Engineer: The target is a death-on-curing family protein from Corynebacterium: MDIRQVFSLEVIKPLLEELGFVARDWGLVDAALQPPFSTFGGHEFYPDAFSKTAALISSIEDGHPFIDGNKRVGLYLATLMLKAHGLDSFRVPDDEFFDILCRSARGELDVGEIAALLRRHFPSTPGWS

The starting antibody Fv is: VH: QVQLVQSGAEVKKPGSSVKVSCKASGDTKNFPITSWVRQAPGQGLEWMGGILTDLGSVNYAPKFQDTVTITADKSTNTVYMEMRSLRSEDTAVYYCASFQPFSNPAEYKMPWGQGTLVTVSS VL: QSALTQPASVSGSPGQSITISCTGTSSDDLGDAIVSWYQQHPGKAPKLMIFDVNIRLSGVSNRFSGSKSGNTASLTISGLQVEDEADYYCSSDHVDGKYLVFGGGTKLTVL

Predicted structure:
């Protein structure tokens, strides 16, 4: 399964619309979905699940692509990203996840800090350093 | 703001090697990927390779993988490109460039070094 | 490694619009590639202008726009100005390919 395809606008838009989210502009949503998968010279900027999820959270909370519910969309998509990497997203308590989203929206956390906060809940995950 | 400063121009004989440095200064914590690009006089750009500095992972263009070594020293924020078995057609300006991602792709930055002229002649 | 195909030169008058093409080769198809555009003035380092087809970087004039259809990417510059006179390079970047390829470059002359 190609995780990049799971997070394409073609796949994500119907899912979010069924959940009742209203985008300001679906082009803004598409733009917010791209950073986790950005590469240069064959290297991914965000090579692991936690850095990808952190980049996604940061993109949604910075971009505010929805009229309402940007934190709920952020939670849904972050959960999906962890699941797509085979991780049990329920290991992250909902109240902590929401706190991360709120702090990201206020500019209080960078991608590295968000990734570290998520990674703490998966101590046996390969590639941790 | 990140600035890249490269080592000075070099004149080399065929068969020798050169090692060009690229030192980053400023806010370097978002400095994951550095590439080397060369440009022979009057010619276009040629990507040589790039390094993911945190992991030391290097990708090379096939043309250069046998003659070029890219390394990084994180303690000094410096990336190196060493080219061996130099020929006259390796005369070029060698640039380093670093890609700096941000949460908004419109804010991505790619600072370039000033370029290092390497002249290979007898 | 073959360079991506670009016209060697294009020209236009101040105020006109021009388009520079970038076509993939048999070894470097542009299909799902990340295609970017760089501007280089004489004697200076290149500058990234557009990332991943159509993302204009902060500080780049909205007169510059990018698109891609199939195996061809295009850079369009509207309202040409004298300072737009430069060399322009496209690049293709594939996650699976582990390398980046530049186009051969296009000299834009503003007459």
């Amino acid at each position: 399964m190609d995780i990049r395809q799971v997070f394409s606008l073609e796949v994500i838009k119907p899912l979010l619309e069924e959940l009742g989210f209203v985008a300001r502009d679906w082009g803004l949503v598409d733009a917010a979905l791209q950073p986790p998968f950005s590469t240069f010279g064959g290297h991914e900027f965000y090579p692991d699940a936690f850095s990808k999820t952190a980049a996604l959270i940061s993109s949604i909370e910075d971009g505010h692509p929805f009229i309402d519910g940007n934190k709920r969309v952020g939670l849904y998509l972050a959960t999906l990203m962890l699941k797509a990497h085979g991780l049990d997203s329920f290991r992250v308590p909902d109240d902590e996840f929401f706190d991360i989203l709120c702090r990201s929206a206020r500019g209080e956390l960078d991608v590295g800090e968000i990734a570290a906060l998520l990674r703490r809940h998966f101590p046996s995950t390969p590639g941790w350093s | 703001q990140v600035q890249l400063v490269q080592s000075g121009a070099e004149v080399k004989k065929p068969g020798s090697s050169v090692k060009v440095s690229c030192k980053a200064s400023g806010d370097t914590k978002n400095f994951p990927i550095t590439s080397w690009v060369r440009q022979a006089p009057g010619q276009g750009l040629e990507w040589m390779g790039g390094i993911l500095t945190d992991l030391g992972s290097v990708n090379y263009a096939p043309k250069f993988q046998d003659t070029v070594t890219i390394t990084a020293d994180k303690s000094t924020n410096t990336v190196y490109m060493e080219m061996r078995s130099l020929r006259s057609e390796d005369t070029a300006v060698y640039y380093c460039a670093s890609f700096q991602p941000f949460s908004n792709p419109a804010e991505y930055k790619m600072p370039w070094g000033q370029g290092t002229l390497v002249t290979v002649s007898s | 490694q073959s360079a991506l195909t670009q016209p060697a030169s294009v020209s236009g008058s101040p105020g006109q619009s021009i388009t520079i093409s970038c076509t993939g080769t048999s070894s470097d198809d542009l299909g799902d590639a990340i295609v970017s555009w760089y501007q280089q003035h004489p004697g200076k380092a290149p500058k990234l202008m557009i990332f991943d087809v159509n993302i204009r970087l902060s500080g780049v004039s909205n007169r510059f726009s990018g698109s891609k259809s199939g195996n061809t990417a295009s850079l369009t510059i509207s309202g040409l100005q004298v300072e737009d006179e430069a060399d322009y390079y496209c690049s293709s970047d594939h996650v699976d390919g582990k390398y980046l390829v530049f186009g051969g470059g296009t000299k834009l002359t503003v007459l």

Analyst: Every structure and effect here comes from computational prediction, with nothing measured in a lab.

Engineer: Numbering each chain sequentially, what do VH Asn59Asp and VH Pro105Gln do together?

Analyst: They are predicted to destabilize the complex. In the parent, Asn59 hydrogen-bonds to the target's His43 and Gly41 backbone, while Pro105 rests against target Pro35. The variant has no reliable pose. Aspartate cannot donate hydrogen bonds as asparagine does, and glutamine may loosen CDR-H3, but either could be responsible.

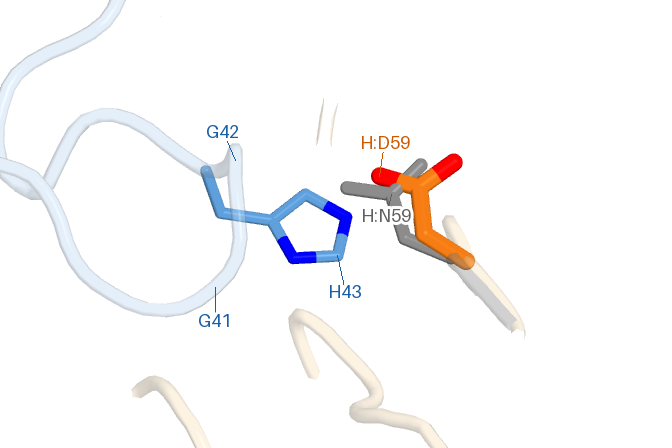
VH Asn59Asp overlaid on the parent's pose near target Gly41, Gly42 and His43, with the old side chain gray, the new one orange and the target blue. These views use one predicted model apiece and draw its polar contacts as dashes; the text counts only contacts that most of the models share.

Engineer: And VH Asn59Tyr alone?

Analyst: Computed binding goes down, again without a trustworthy pose. A bulky ring probably cannot reproduce the small amide's hydrogen bonds to the target loop.

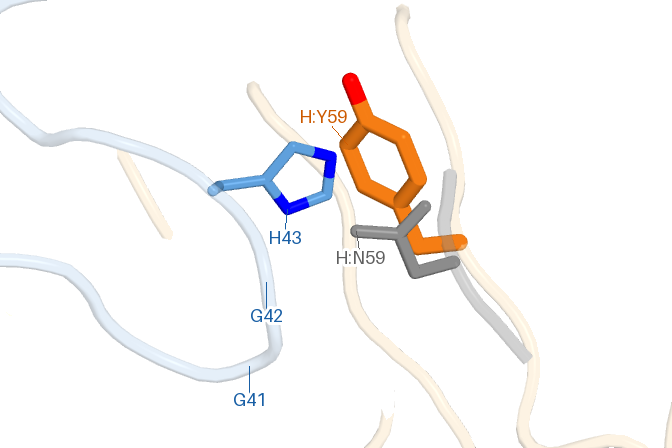
VH Asn59Tyr overlaid on the parent's pose beside target Gly41, Gly42 and His43.

Engineer: What about VH Phe99Met, in CDR-H3?

Analyst: It is predicted to stabilize the complex greatly, and becomes the parent. Methionine contacts target Phe40 and Phe45, just as phenylalanine did. Elsewhere, VH Phe31 gains target Val111 and Gly112, while VH Trp47 and VL Asp93 lose some contact with the target's Phe40–Gly42 stretch. Perhaps a slimmer hydrophobic side chain lets the antibody settle better against the two rings.

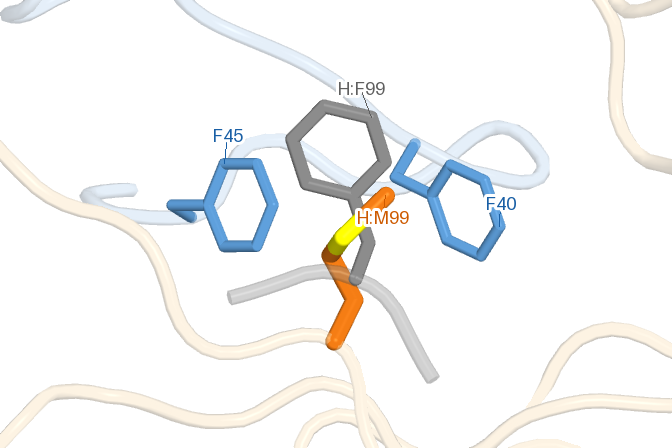
VH Phe99Met with target Phe40 and Phe45.

Engineer: How does VH Ser35Ala fare with VL Ile34Trp?

Analyst: The pair is predicted to be strongly deleterious. Ser35 only grazes target Phe40, and Ile34 target Thr39. Tryptophan might crowd that edge, or the serine hydroxyl might support the antibody's fold, but the variant's pose is too uncertain to say.

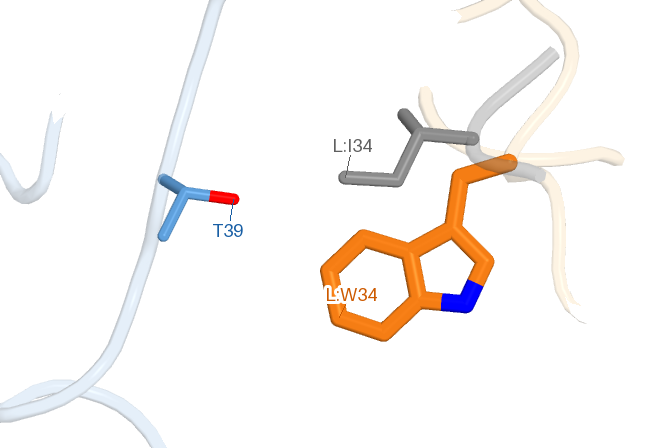
VL Ile34Trp overlaid on the parent's pose near target Thr39.

Engineer: What does VH Met99Trp do?

Analyst: Computed binding falls sharply, and no dependable pose emerges. The indole is probably too large for the space methionine fills against target Phe40 and Phe45.

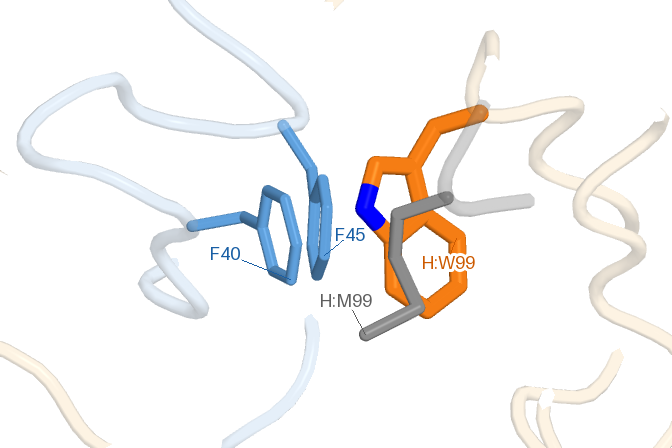
VH Met99Trp with target Phe40 and Phe45.

Engineer: And VH Met99Val?

Analyst: That is predicted to be neutral, so methionine stays. Valine keeps both phenylalanine contacts. VH Pro32 gains target Phe45 and VL Asp93 regains its lost contacts, while VH Phe31 loses target Tyr46, Ser51 and Val111. Modest size and hydrophobicity seem to matter more than methionine itself.

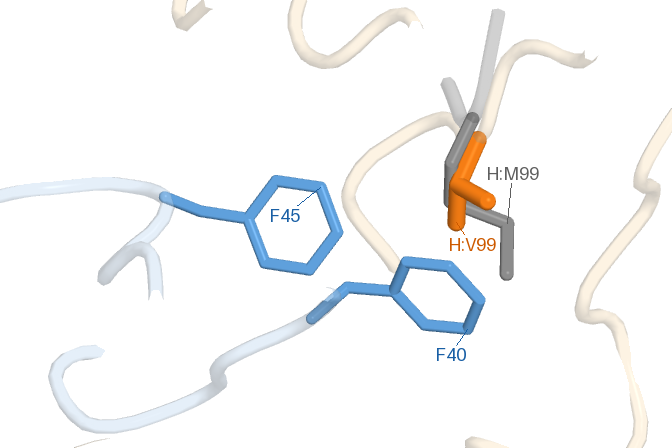
VH Met99Val with target Phe40 and Phe45.

Engineer: What happens with VH Phe31Tyr plus VH Tyr108Arg?

Analyst: They are predicted to destabilize the complex severely. In the parent, Phe31 nestles among target Tyr46, Ser51, Val111 and Gly112, and Tyr108 lies against target Phe45 while hydrogen-bonding to Ser38. The pose shifts, neither new residue holds a stable contact, and VH Asn59 loses its bond to target His43. Both mutations add polarity at packed sites, so neither can be singled out.

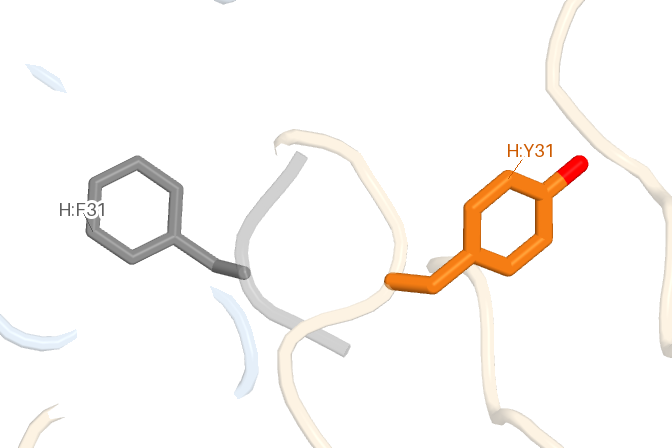
VH Phe31Tyr, with the parent overlaid on the new pose and no target residue near enough to draw.

Engineer: How about VH Met99Lys?

Analyst: Computed binding drops steeply, with no credible pose. Lysine resembles methionine in shape, so the likely cost is burying a charge against target Phe40 and Phe45.

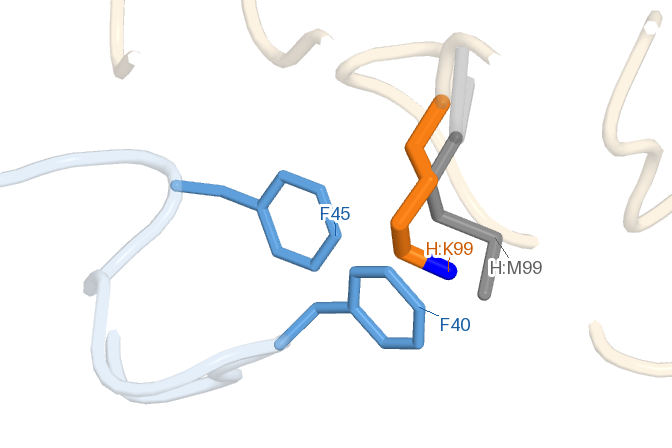
VH Met99Lys overlaid on the parent's pose beside target Phe40 and Phe45.

Engineer: What does VH Ile51Leu do in CDR-H2?

Analyst: Computed binding is essentially unchanged, and the parent stays. Either isomer merely brushes target His43, so the swap has little to alter.

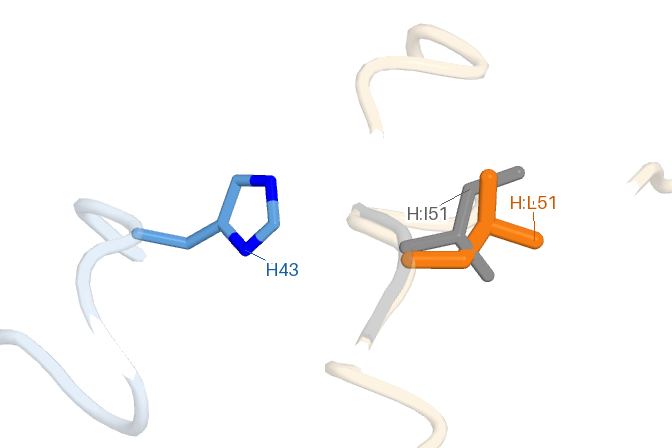
VH Ile51Leu near target His43.

Engineer: And VL Ile34Val?

Analyst: It is predicted to be neutral too, and is not kept. The faint contact with target Thr39 disappears, and VL Asp93 picks up target Phe40. Isoleucine's extra carbon apparently contributes little.

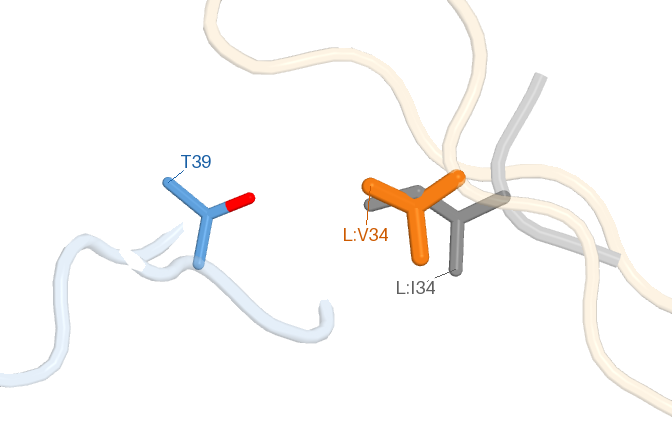
VL Ile34Val near target Thr39.

Engineer: What comes of VH Pro101Met?

Analyst: The mutation is predicted to be highly deleterious. Proline sits against target Phe45 and Tyr46, whereas the variant cannot be placed reliably. The compact ring may both fit that aromatic surface and hold CDR-H3 in shape.

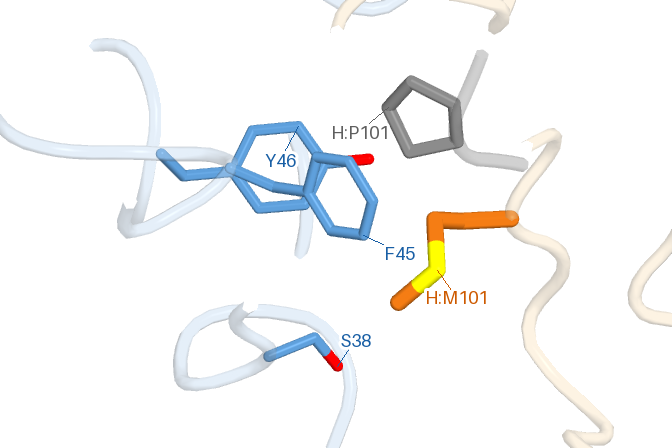
VH Pro101Met with target Ser38, Phe45 and Tyr46.

Engineer: The next step pairs VH Ser57Thr with VH Ser103Pro. How does it go?

Analyst: Computed binding goes up, and both mutations enter the parent. Thr57 keeps the backbone hydrogen bond to target His43 but loses serine's additional one. Ser103 touched target Ser59 and hydrogen-bonded to Asp62; proline instead packs against target Ser58 and Val111. Better packing or a stiffer loop may outweigh the two lost bonds, though neither mutation is seen alone.

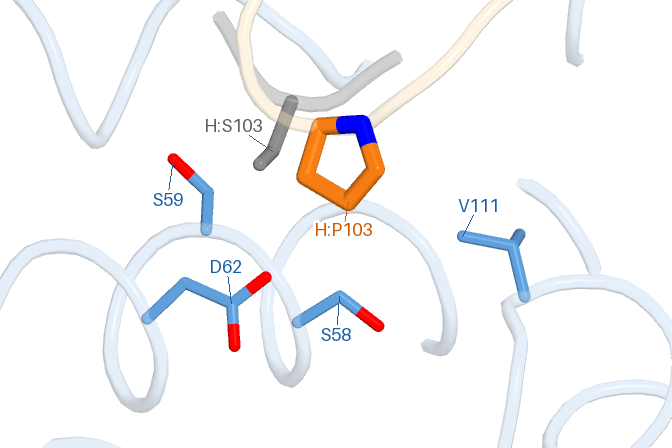
VH Ser103Pro with target Ser58, Ser59, Asp62 and Val111.

Engineer: What about VL Asp93Gly, in CDR-L3?

Analyst: A large drop in binding is predicted. Aspartate touches target Gly41 and hydrogen-bonds to its backbone. Glycine makes no lasting contact and the pose moves, suggesting that this side chain anchors VL to the target loop.

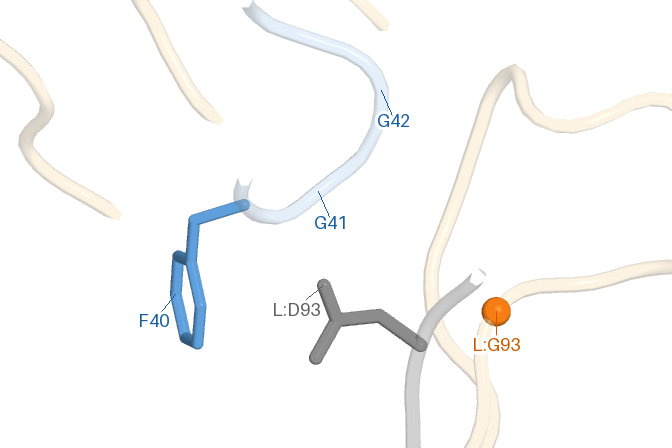
VL Asp93Gly with target Phe40, Gly41 and Gly42.

Engineer: And VH Met110Gln with VL Ile34Val?

Analyst: Together they are predicted to destabilize the complex greatly, leaving the pose unresolved. Met110 packs against target Phe40, while Ile34 only skims target Thr39. Since Ile34Val was neutral in the previous parent, the likelier cause is glutamine's polar amide beside the phenyl ring.

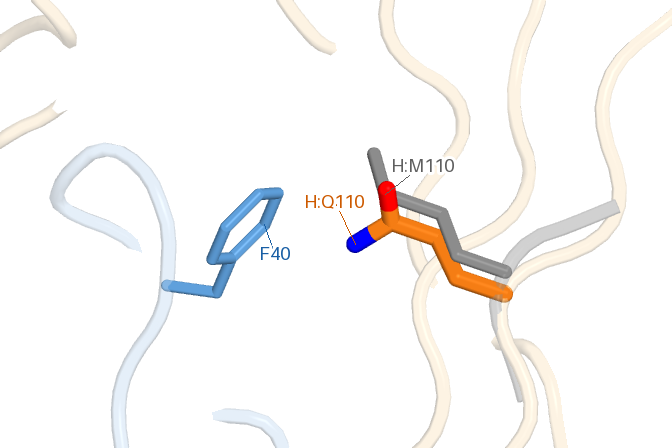
VH Met110Gln overlaid on the parent's pose beside target Phe40.

Engineer: What does VH Leu55Tyr do?

Analyst: It is predicted to be beneficial and is kept. Leucine contacted only target Pro47. Tyrosine retains that, reaches target Asp48 and Trp128, and hydrogen-bonds to Asp48 and Ser51. VH Leu52 also gains target Phe45, and VL Leu100 target Gly41. A ring tipped with a hydroxyl seems suited to this partly polar patch.

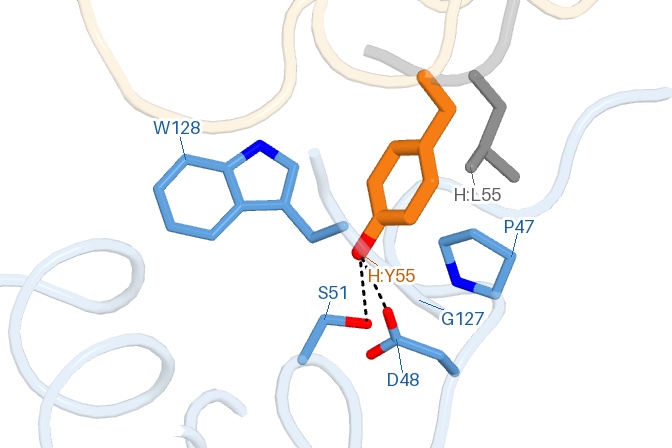
VH Leu55Tyr with target Pro47, Asp48, Ser51, Gly127 and Trp128.

Engineer: Which design comes out best overall?

Analyst: That last one, carrying VH Leu55Tyr, Ser57Thr, Phe99Met and Ser103Pro. It has a confidently modelled interface and far better predicted binding than the start.

Its sequence is: VH: QVQLVQSGAEVKKPGSSVKVSCKASGDTKNFPITSWVRQAPGQGLEWMGGILTDYGTVNYAPKFQDTVTITADKSTNTVYMEMRSLRSEDTAVYYCASMQPFPNPAEYKMPWGQGTLVTVSS VL: QSALTQPASVSGSPGQSITISCTGTSSDDLGDAIVSWYQQHPGKAPKLMIFDVNIRLSGVSNRFSGSKSGNTASLTISGLQVEDEADYYCSSDHVDGKYLVFGGGTKLTVL

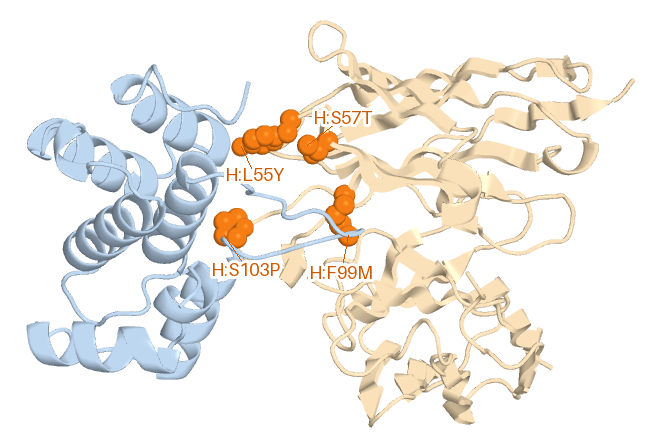
The final complex, with the target pale blue, the antibody pale orange and the mutated side chains as orange spheres.

Engineer: So what does this target want from a binder?

Analyst: The predictions favor hydrophobic cover for target Phe40 and Phe45: methionine or valine at VH 99, with VH Ile33, Pro101, Tyr108 and Met110 around it. Target Gly41 to His43 takes hydrogen bonds from short polar side chains, VH Asn59 and VL Asp93, and from the backbone at VH 57. Further out, the predictions favor aromatics: VH Phe31 against target Tyr46 and Val111, and VH Tyr55 against target Pro47, Asp48 and Ser51. VH Thr57 and Pro103 are supported only as a pair.

They disfavor aromatic bulk or lysine at VH 99, tyrosine at VH 59, methionine at VH 101, glycine at VL 93 and probably a polar residue at VH 110. Conservative swaps at the fringe, VH 51 and VL 34, are expected to gain nothing.